User: I have two sequences here, and I'd like to learn what makes the second a better partner for the first. The target is an Rrf2 family transcriptional regulator from Chloroflexota, possibly only one domain of it.
Target sequence: MLMEITRQADYAVRAMVHLGSVPPDTRVSSAAISRAQRVPLPFLTKVIAQLVHAGLVTTSRGMGGGVALTRSPEEISLLDILEAVEGPITLNRCLMRGITCELQNTCAVHDVWAEIQKHIVEELKQVSLAYLVEAQAAKSAGKPFQLPAALMRM
The binder is a 90-residue minibinder.
Starting binder sequence: MLSKEELLEMIDFNGRQARRYAEAGKIDEALAFVYVLGQFLAEIRGLEEDSPEFRELVAAFREVEERRDAESLRRFFEALDRYRARYERS

A model of the two together, with the target as the first chain:
Amino acid sequence: MLMEITRQADYAVRAMVHLGSVPPDTRVSSAAISRAQRVPLPFLTKVIAQLVHAGLVTTSRGMGGGVALTRSPEEISLLDILEAVEGPITLNRCLMRGITCELQNTCAVHDVWAEIQKHIVEELKQVSLAYLVEAQAAKSAGKPFQLPAALMRM
Amino acid sequence: MLSKEELLEMIDFNGRQARRYAEAGKIDEALAFVYVLGQFLAEIRGLEEDSPEFRELVAAFREVEERRDAESLRRFFEALDRYRARYERS
Repeated sequence: MLMEITRQADYAVRAMVHLGSVPPDTRVSSAAISRAQRVPLPFLTKVIAQLVHAGLVTTSRGMGGGVALTRSPEEISLLDILEAVEGPITLNRCLMRGITCELQNTCAVHDVWAEIQKHIVEELKQVSLAYLVEAQAAKSAGKPFQLPAALMRM
Repeated sequence: MLSKEELLEMIDFNGRQARRYAEAGKIDEALAFVYVLGQFLAEIRGLEEDSPEFRELVAAFREVEERRDAESLRRFFEALDRYRARYERS
């Protein structure tokens, strides 16, 4: 089994970073995001629908075109974005909601998976959309950028 | 900008997704696709002549926004089908 970020997750992060890069309350059309982030438009509309359902973005009231963040980029984490399109992060079936393993109470590997998963979730939670927006801007301008302080503590 | 043909394709795609979720009883997911579909309705409005079918579709969209329930979704899909039927004659 390959631990790999899905195409949906990748495109969701791209869409969110784009939305975080525009002035507050700016409406951005799905077509404009598709062009800027090189995401196929039909796939992007599925991703945007997931982000709307999760409460991370909103469409304009009425039929007005455009998508906007529901709150400031500082209030949105990479974890929020990933879980909007992937559901809860889980490393192994025995950690999935509603799954019971007969060996759970005696299996040390279960506990190892649970601890690793906890760390992954916590690290993703510490990465804000605001950081990603700033890091992308710095990189695009040819400026140095640093990983988030939380990741550097590892 | 998207062409009229591309806009119709996006309306069809998101309409199929919304209908699939609504038929599965997943109302909140269906609503999200209808909201996204609304962006393309706004864009296509400027590219075609007004019609009774389009006006009915817009009214049905607004009803979905207000009621957010299976019945308003069903009426929206019926209005969408009538609107799209105009293009099947060509």
Where does it sit?

Advisor: Mostly on target helices, around Ser30, Ala31, Leu41, Pro42, Thr45, Ala49 and His53, and on a loop running from Ser60 to Gly66, with Met63 exposed. Binder helix 2 lies at the centre: Ala32, Phe33 and Val36 cover the target's Ala49 and its neighbours, while Gln39 hydrogen-bonds to Ser30. Leu2 and Met10 cover Leu41, and helix 3 meets the loop through Val58, Phe61 and Glu65. Nothing here has been tested in the lab: the structures and every effect on binding are a model's predictions.

User: What happens to predicted binding if we go with two mutations together, glutamate in place of Gln39 and tyrosine in place of Phe61?

Advisor: It improves, so this variant becomes the reference. Gln39 already hydrogen-bonds to Ser30, both side chain and backbone. Glu39 keeps those bonds and also sits against Ser29, though it loses contact with Gly66. Tyr61 still covers the target's Met63, and the binder's Tyr35 now touches Thr59. An acidic group probably suits this hydroxyl-rich spot, but the two mutations can't be credited separately.

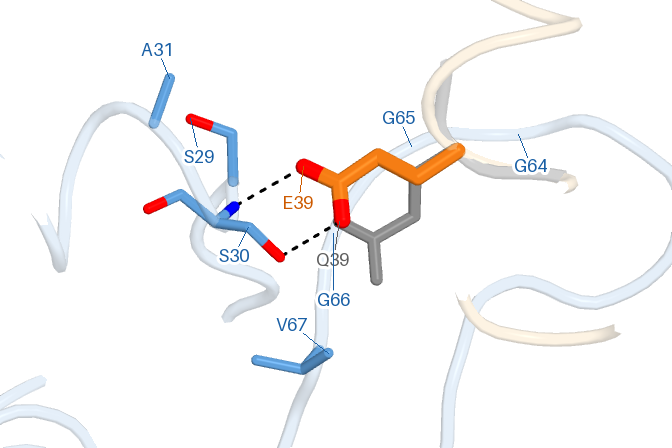
Glutamate in place of Gln39 (old side chain gray, new one orange), with target residues Ser29, Ser30, Ala31, Gly64, Gly65, Gly66 and Val67 in blue. Only one of the repeated predictions is pictured each time, with dashes for its possible hydrogen bonds; a bond that most other predictions lack is treated as absent in the text.

User: Could you describe how alanine in place of Leu2 is predicted to fare against that new reference?

Advisor: It fares far worse, and the reference stays. Leu2, in the loop before helix 1, rests on the target's Ala31 and Leu41. With Ala2 the model no longer settles on a confident placement, so there are no new contacts to compare. Alanine is probably too small to fill this greasy spot.

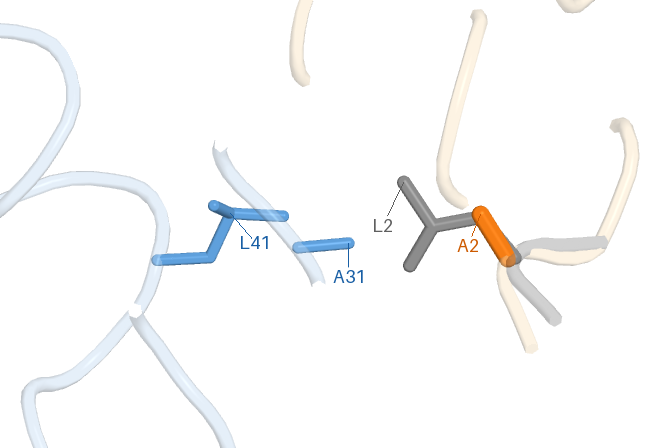
Alanine in place of Leu2, laid onto the earlier design's pose, with target residues Ala31 and Leu41.

User: Please excuse the basic question, but what do aspartate in place of Glu39 and glutamate in place of Arg45, made together, do to predicted affinity for the target?

Advisor: They reduce it sharply, and neither is kept. Glu39 holds Ser30 through hydrogen bonds, and Arg45, further along helix 2, lies against Met63. The model places neither new side chain with confidence. Aspartate keeps the charge but is shorter, so it may not reach Ser30 as well; the pair doesn't show which mutation does the harm.

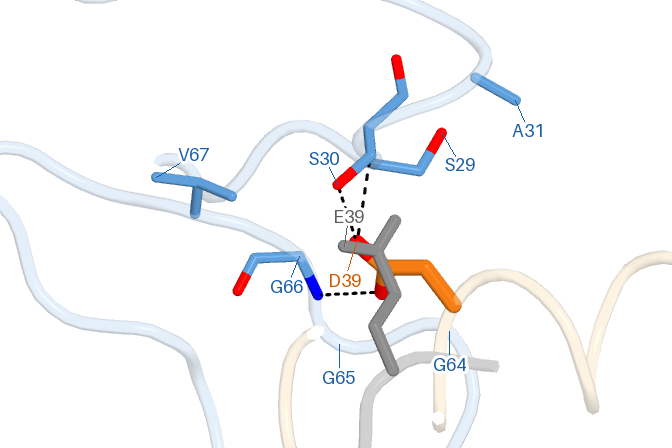
Aspartate in place of Glu39, with target residues Ser29, Ser30, Ala31, Gly64, Gly65, Gly66 and Val67.

User: Is predicted binding lost with tyrosine in place of Glu39 plus aspartate in place of Glu65?

Advisor: Yes, it declines steeply, and the reference is unchanged. Two acidic anchors are altered at once: Glu39 at Ser30, and Glu65 on helix 3, whose side chain hydrogen-bonds to the backbone of the target's Gly62. No reliable pose replaces them. Tyrosine gives up the negative charge and aspartate is a shorter acid, so either could be responsible.

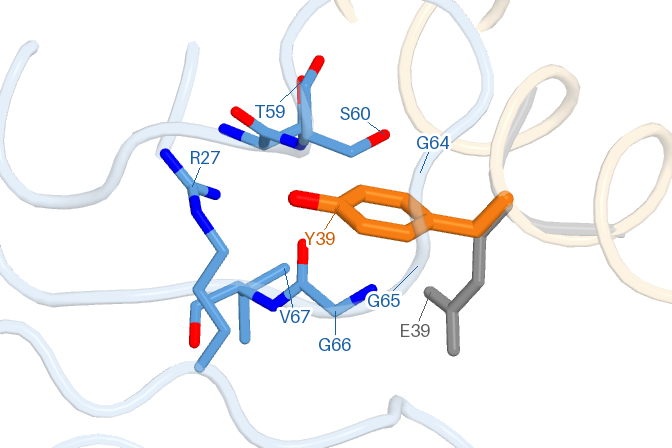
Tyrosine in place of Glu39, laid onto the earlier design's pose, with target residues Arg27, Thr59, Ser60, Gly64, Gly65, Gly66 and Val67.

User: Is the variant with methionine in place of Phe13 and glutamine in place of Phe40 predicted to be the better binder here?

Advisor: No, it's predicted to be much worse, so both phenylalanines remain. Phe13 on helix 1 covers the target's Pro42, and Phe40 on helix 2 covers Thr45. The variant yields no trustworthy contacts. Both mutations remove an aromatic ring, and glutamine also brings polarity, which may weaken the nonpolar contact, but their shares can't be separated.

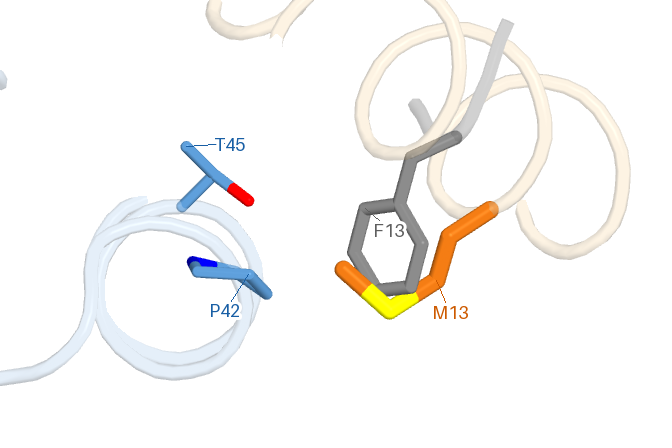
Methionine in place of Phe13, with target residues Pro42 and Thr45.

User: What happens to predicted binding if we go with isoleucine in place of Asp28 and lysine in place of Arg45?

Advisor: It gets much weaker, and the reference holds. This time there are contacts to read. Asp28 is only marginally near the target's His53, whereas Ile28 sits firmly against it. Lys45, however, has little of Arg45's contact with Met63. Elsewhere, Phe40 gains Leu41, while Ala32 loses His53 and Val36 loses Ala49. These modest exchanges don't fully explain so large a drop.

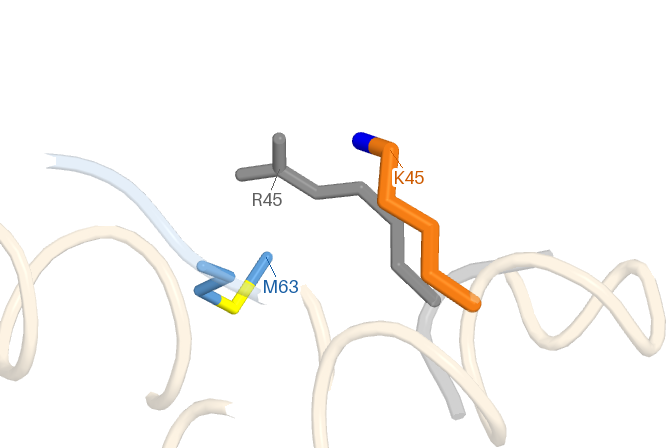
Lysine in place of Arg45, with target residue Met63.

User: Could you describe how threonine in place of Met10 is predicted to fare against the reference?

Advisor: Far worse, so Met10 stays. From helix 1, Met10 lies across the target's Leu41 and Pro42, two nonpolar residues. Thr10 has no confidently modelled position there. Threonine is shorter and more polar, so it probably covers that surface poorly. As the only mutation in this variant, it accounts for the predicted loss.

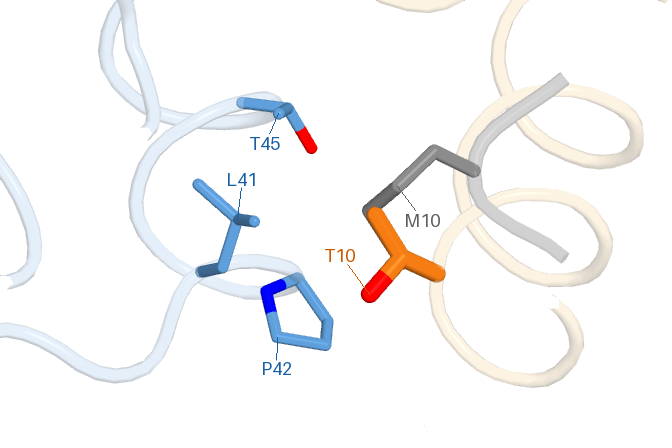
Threonine in place of Met10, with target residues Leu41, Pro42 and Thr45.

User: Please excuse another basic question: what does tyrosine in place of Glu29 do to predicted affinity?

Advisor: It leaves it about the same, so the reference keeps Glu29. Both side chains rest on the target's His53. Around them, Phe13 gains Lys46, Asp28 gains His53 and Glu39 gains Gly66, while Ala32 loses His53, Glu39 loses Ser29 and Arg45 loses Met63. The gains and losses seem to offset each other, and the position appears to accept either an acid or an aromatic ring.

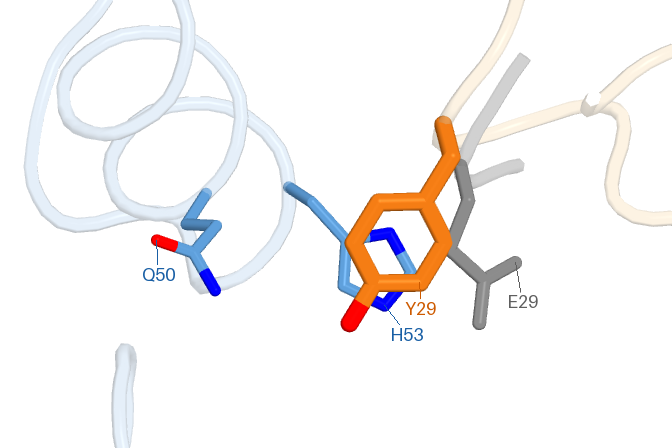
Tyrosine in place of Glu29, with target residues Gln50 and His53.

User: Is predicted binding lost with glutamine in place of Glu65?

Advisor: Yes, by a wide margin, and Glu65 is retained. Its side chain hydrogen-bonds to the backbone of the target's Gly62 and also touches that residue. Glutamine is nearly the same size but uncharged, and the model finds no confident pose for it. Since nothing else changes, the negative charge itself appears to matter here, perhaps helped by the target's positive Arg61 next door.

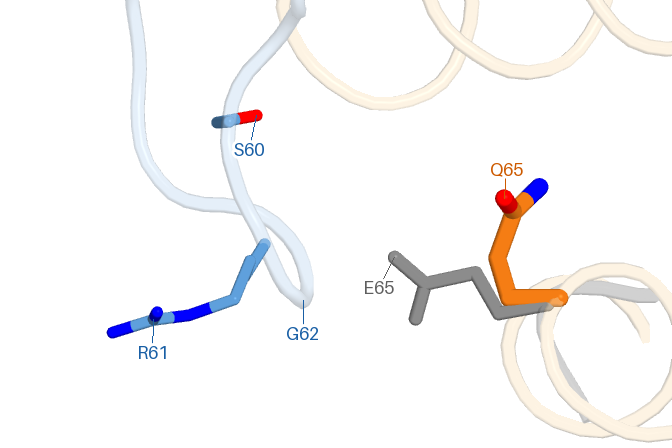
Glutamine in place of Glu65, laid onto the earlier design's pose, with target residues Ser60, Arg61 and Gly62.

User: Is the variant with arginine in place of Leu2 predicted to be the better binder?

Advisor: No, it's predicted to be far worse, and Leu2 stays. Leucine's partners, Ala31 and Leu41 on the target, are both nonpolar. Arginine has plenty of length but carries a charge that such a patch can't satisfy, a likely reason the placement becomes unreliable. Alanine fails here too, so neither small nor charged looks suitable.

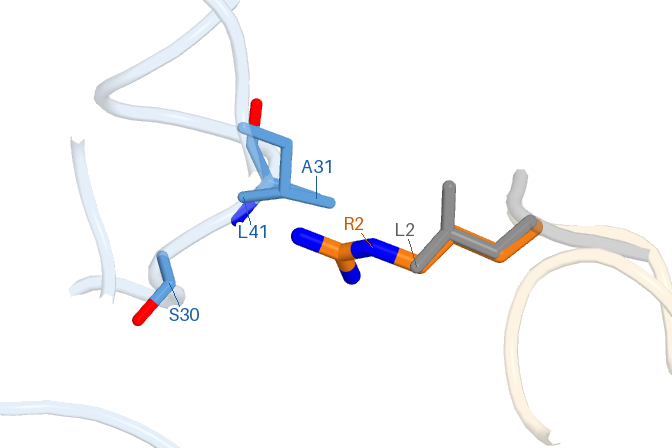
Arginine in place of Leu2, laid onto the earlier design's pose, with target residues Ser30, Ala31 and Leu41.

User: What happens to predicted binding if we go with glycine in place of Ala42?

Advisor: It improves, and this variant becomes the new reference. Ala42 sits on helix 2 against the target's Met63; Gly42 makes only slight contact with Met63 and Gly64. In exchange, the backbones of the binder's Gly38 and the target's Gly64 hydrogen-bond, and Glu39 regains Gly66. Losing the methyl group may let the helix and loop fit more closely.

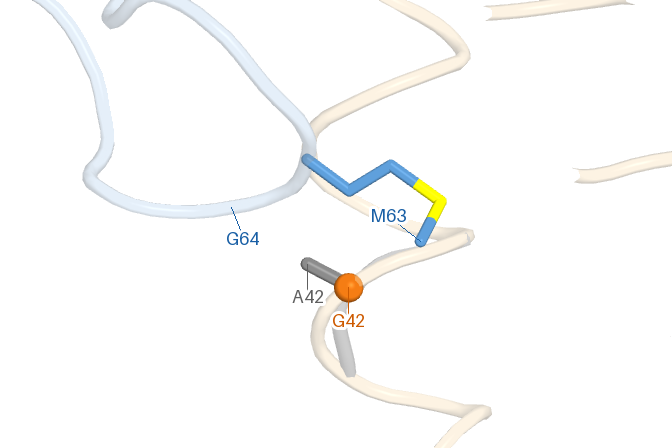
Glycine in place of Ala42, with target residues Met63 and Gly64.

User: Could you describe how asparagine in place of Met10 with aspartate in place of Glu39 is predicted to fare against this newer reference?

Advisor: It fares far worse, and neither mutation is adopted. Met10 covers Leu41 and Pro42; Glu39 hydrogen-bonds to Ser30 and touches Ser29 and Gly66. Neither replacement is placed confidently. Asparagine is polar where the target is greasy, and aspartate is shorter than glutamate. Both could hurt, but this variant doesn't divide the blame.

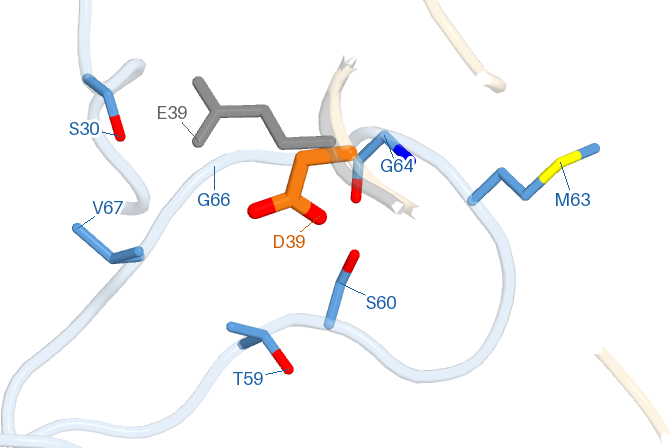
Aspartate in place of Glu39, laid onto the earlier design's pose, with target residues Ser30, Thr59, Ser60, Met63, Gly64, Gly66 and Val67.

User: And what do phenylalanine in place of Met10 and glutamine in place of Glu29 do to predicted affinity?

Advisor: They reduce it greatly, so the reference stands. Phe10 is nonpolar, like the methionine that covers Leu41 and Pro42, but its ring is stiffer and bulkier, which may not fit. Gln29 replaces the acid beside His53. No dependable contacts are modelled for either, and the mutations aren't separated.

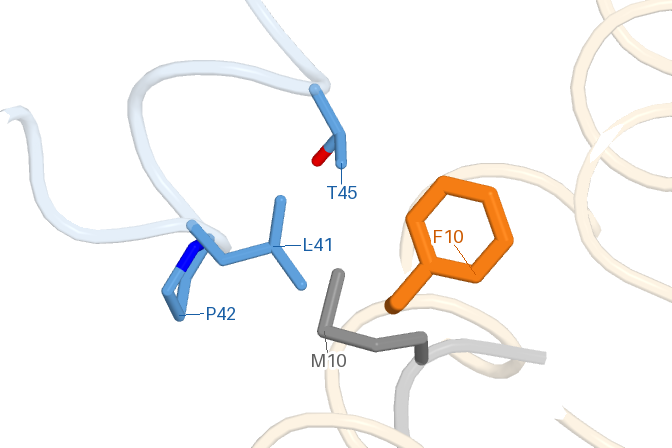
Phenylalanine in place of Met10, with target residues Leu41, Pro42 and Thr45.

User: Is predicted binding lost with serine in place of both Ala32 and Leu41?

Advisor: Yes, heavily, and both original residues remain. On helix 2, Ala32 nestles against the target's Ala49, Val52 and His53, while the binder's Leu41 covers Met63. The serines have no confident pose. Each puts a polar hydroxyl into a largely nonpolar contact, and Ser41 is also much smaller than leucine, but the separate effects are unknown.

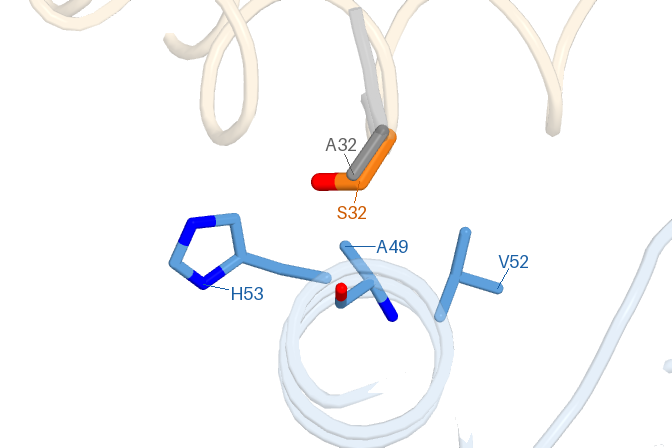
Serine in place of Ala32, laid onto the earlier design's pose, with target residues Ala49, Val52 and His53.

User: Is the variant with tyrosine in place of Met10 predicted to be the better binder?

Advisor: No, it's predicted to be far worse, and Met10 is kept. This single mutation swaps a slim, flexible side chain for a bulky ring with a hydroxyl. Met10's contacts with Leu41 and Pro42 have no confident replacement, so size, stiffness or polarity may be the problem.

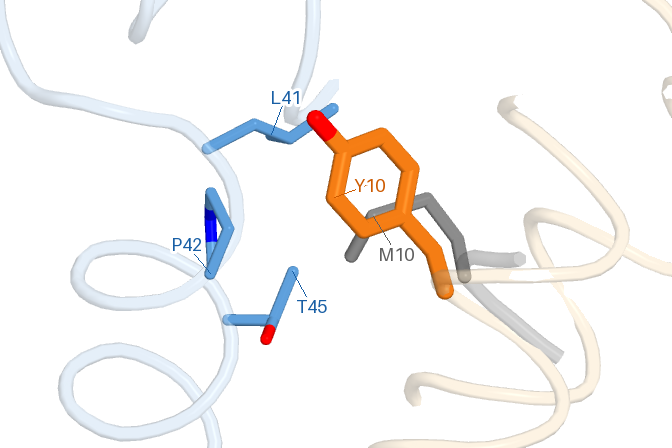
Tyrosine in place of Met10, with target residues Leu41, Pro42 and Thr45.

User: So which design is best overall, and what does this target want from a binder?

Advisor: The best is the reference carrying Glu39, Tyr61 and Gly42, predicted to bind far better than the start, with a confidently modelled interface.
Final binder sequence: MLSKEELLEMIDFNGRQARRYAEAGKIDEALAFVYVLGEFLGEIRGLEEDSPEFRELVAAYREVEERRDAESLRRFFEALDRYRARYERS

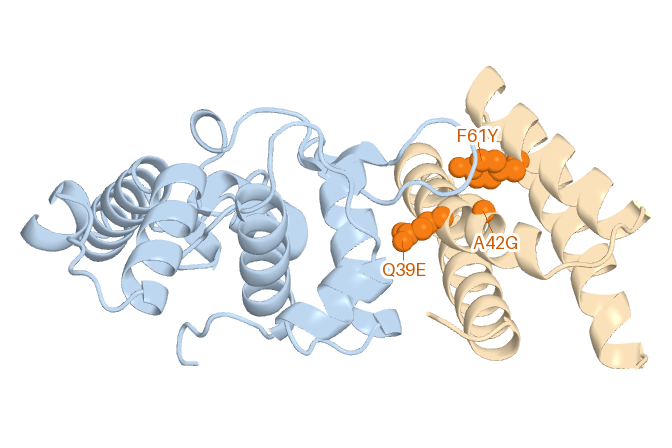
The whole final complex, target pale blue and binder pale orange, with the side chains that differ from the start as orange spheres.

The predictions favor a nonpolar edge, a snug central helix and well-placed acids. At position 2, keep leucine over the target's Ala31 and Leu41; alanine and arginine each fail alone. At position 10, keep methionine against Leu41 and Pro42; threonine and tyrosine fail alone, and asparagine and phenylalanine fail in pairs. At position 65, keep glutamate for Gly62, since even glutamine fails alone.

Glutamate at 39 suits Ser30, though its gain arrives alongside Tyr61, and the failures of aspartate and tyrosine there also come in pairs. Glycine at 42 is favored beside Met63 and Gly64. Position 29 is more forgiving, taking glutamate or tyrosine at His53. Phe13, Ala32, Phe40, Leu41 and Arg45 are best left alone, but more tentatively, because they change only in combination. Above all, avoid putting polar or charged groups against the target's Leu41 patch, or trimming the side chains that fill it.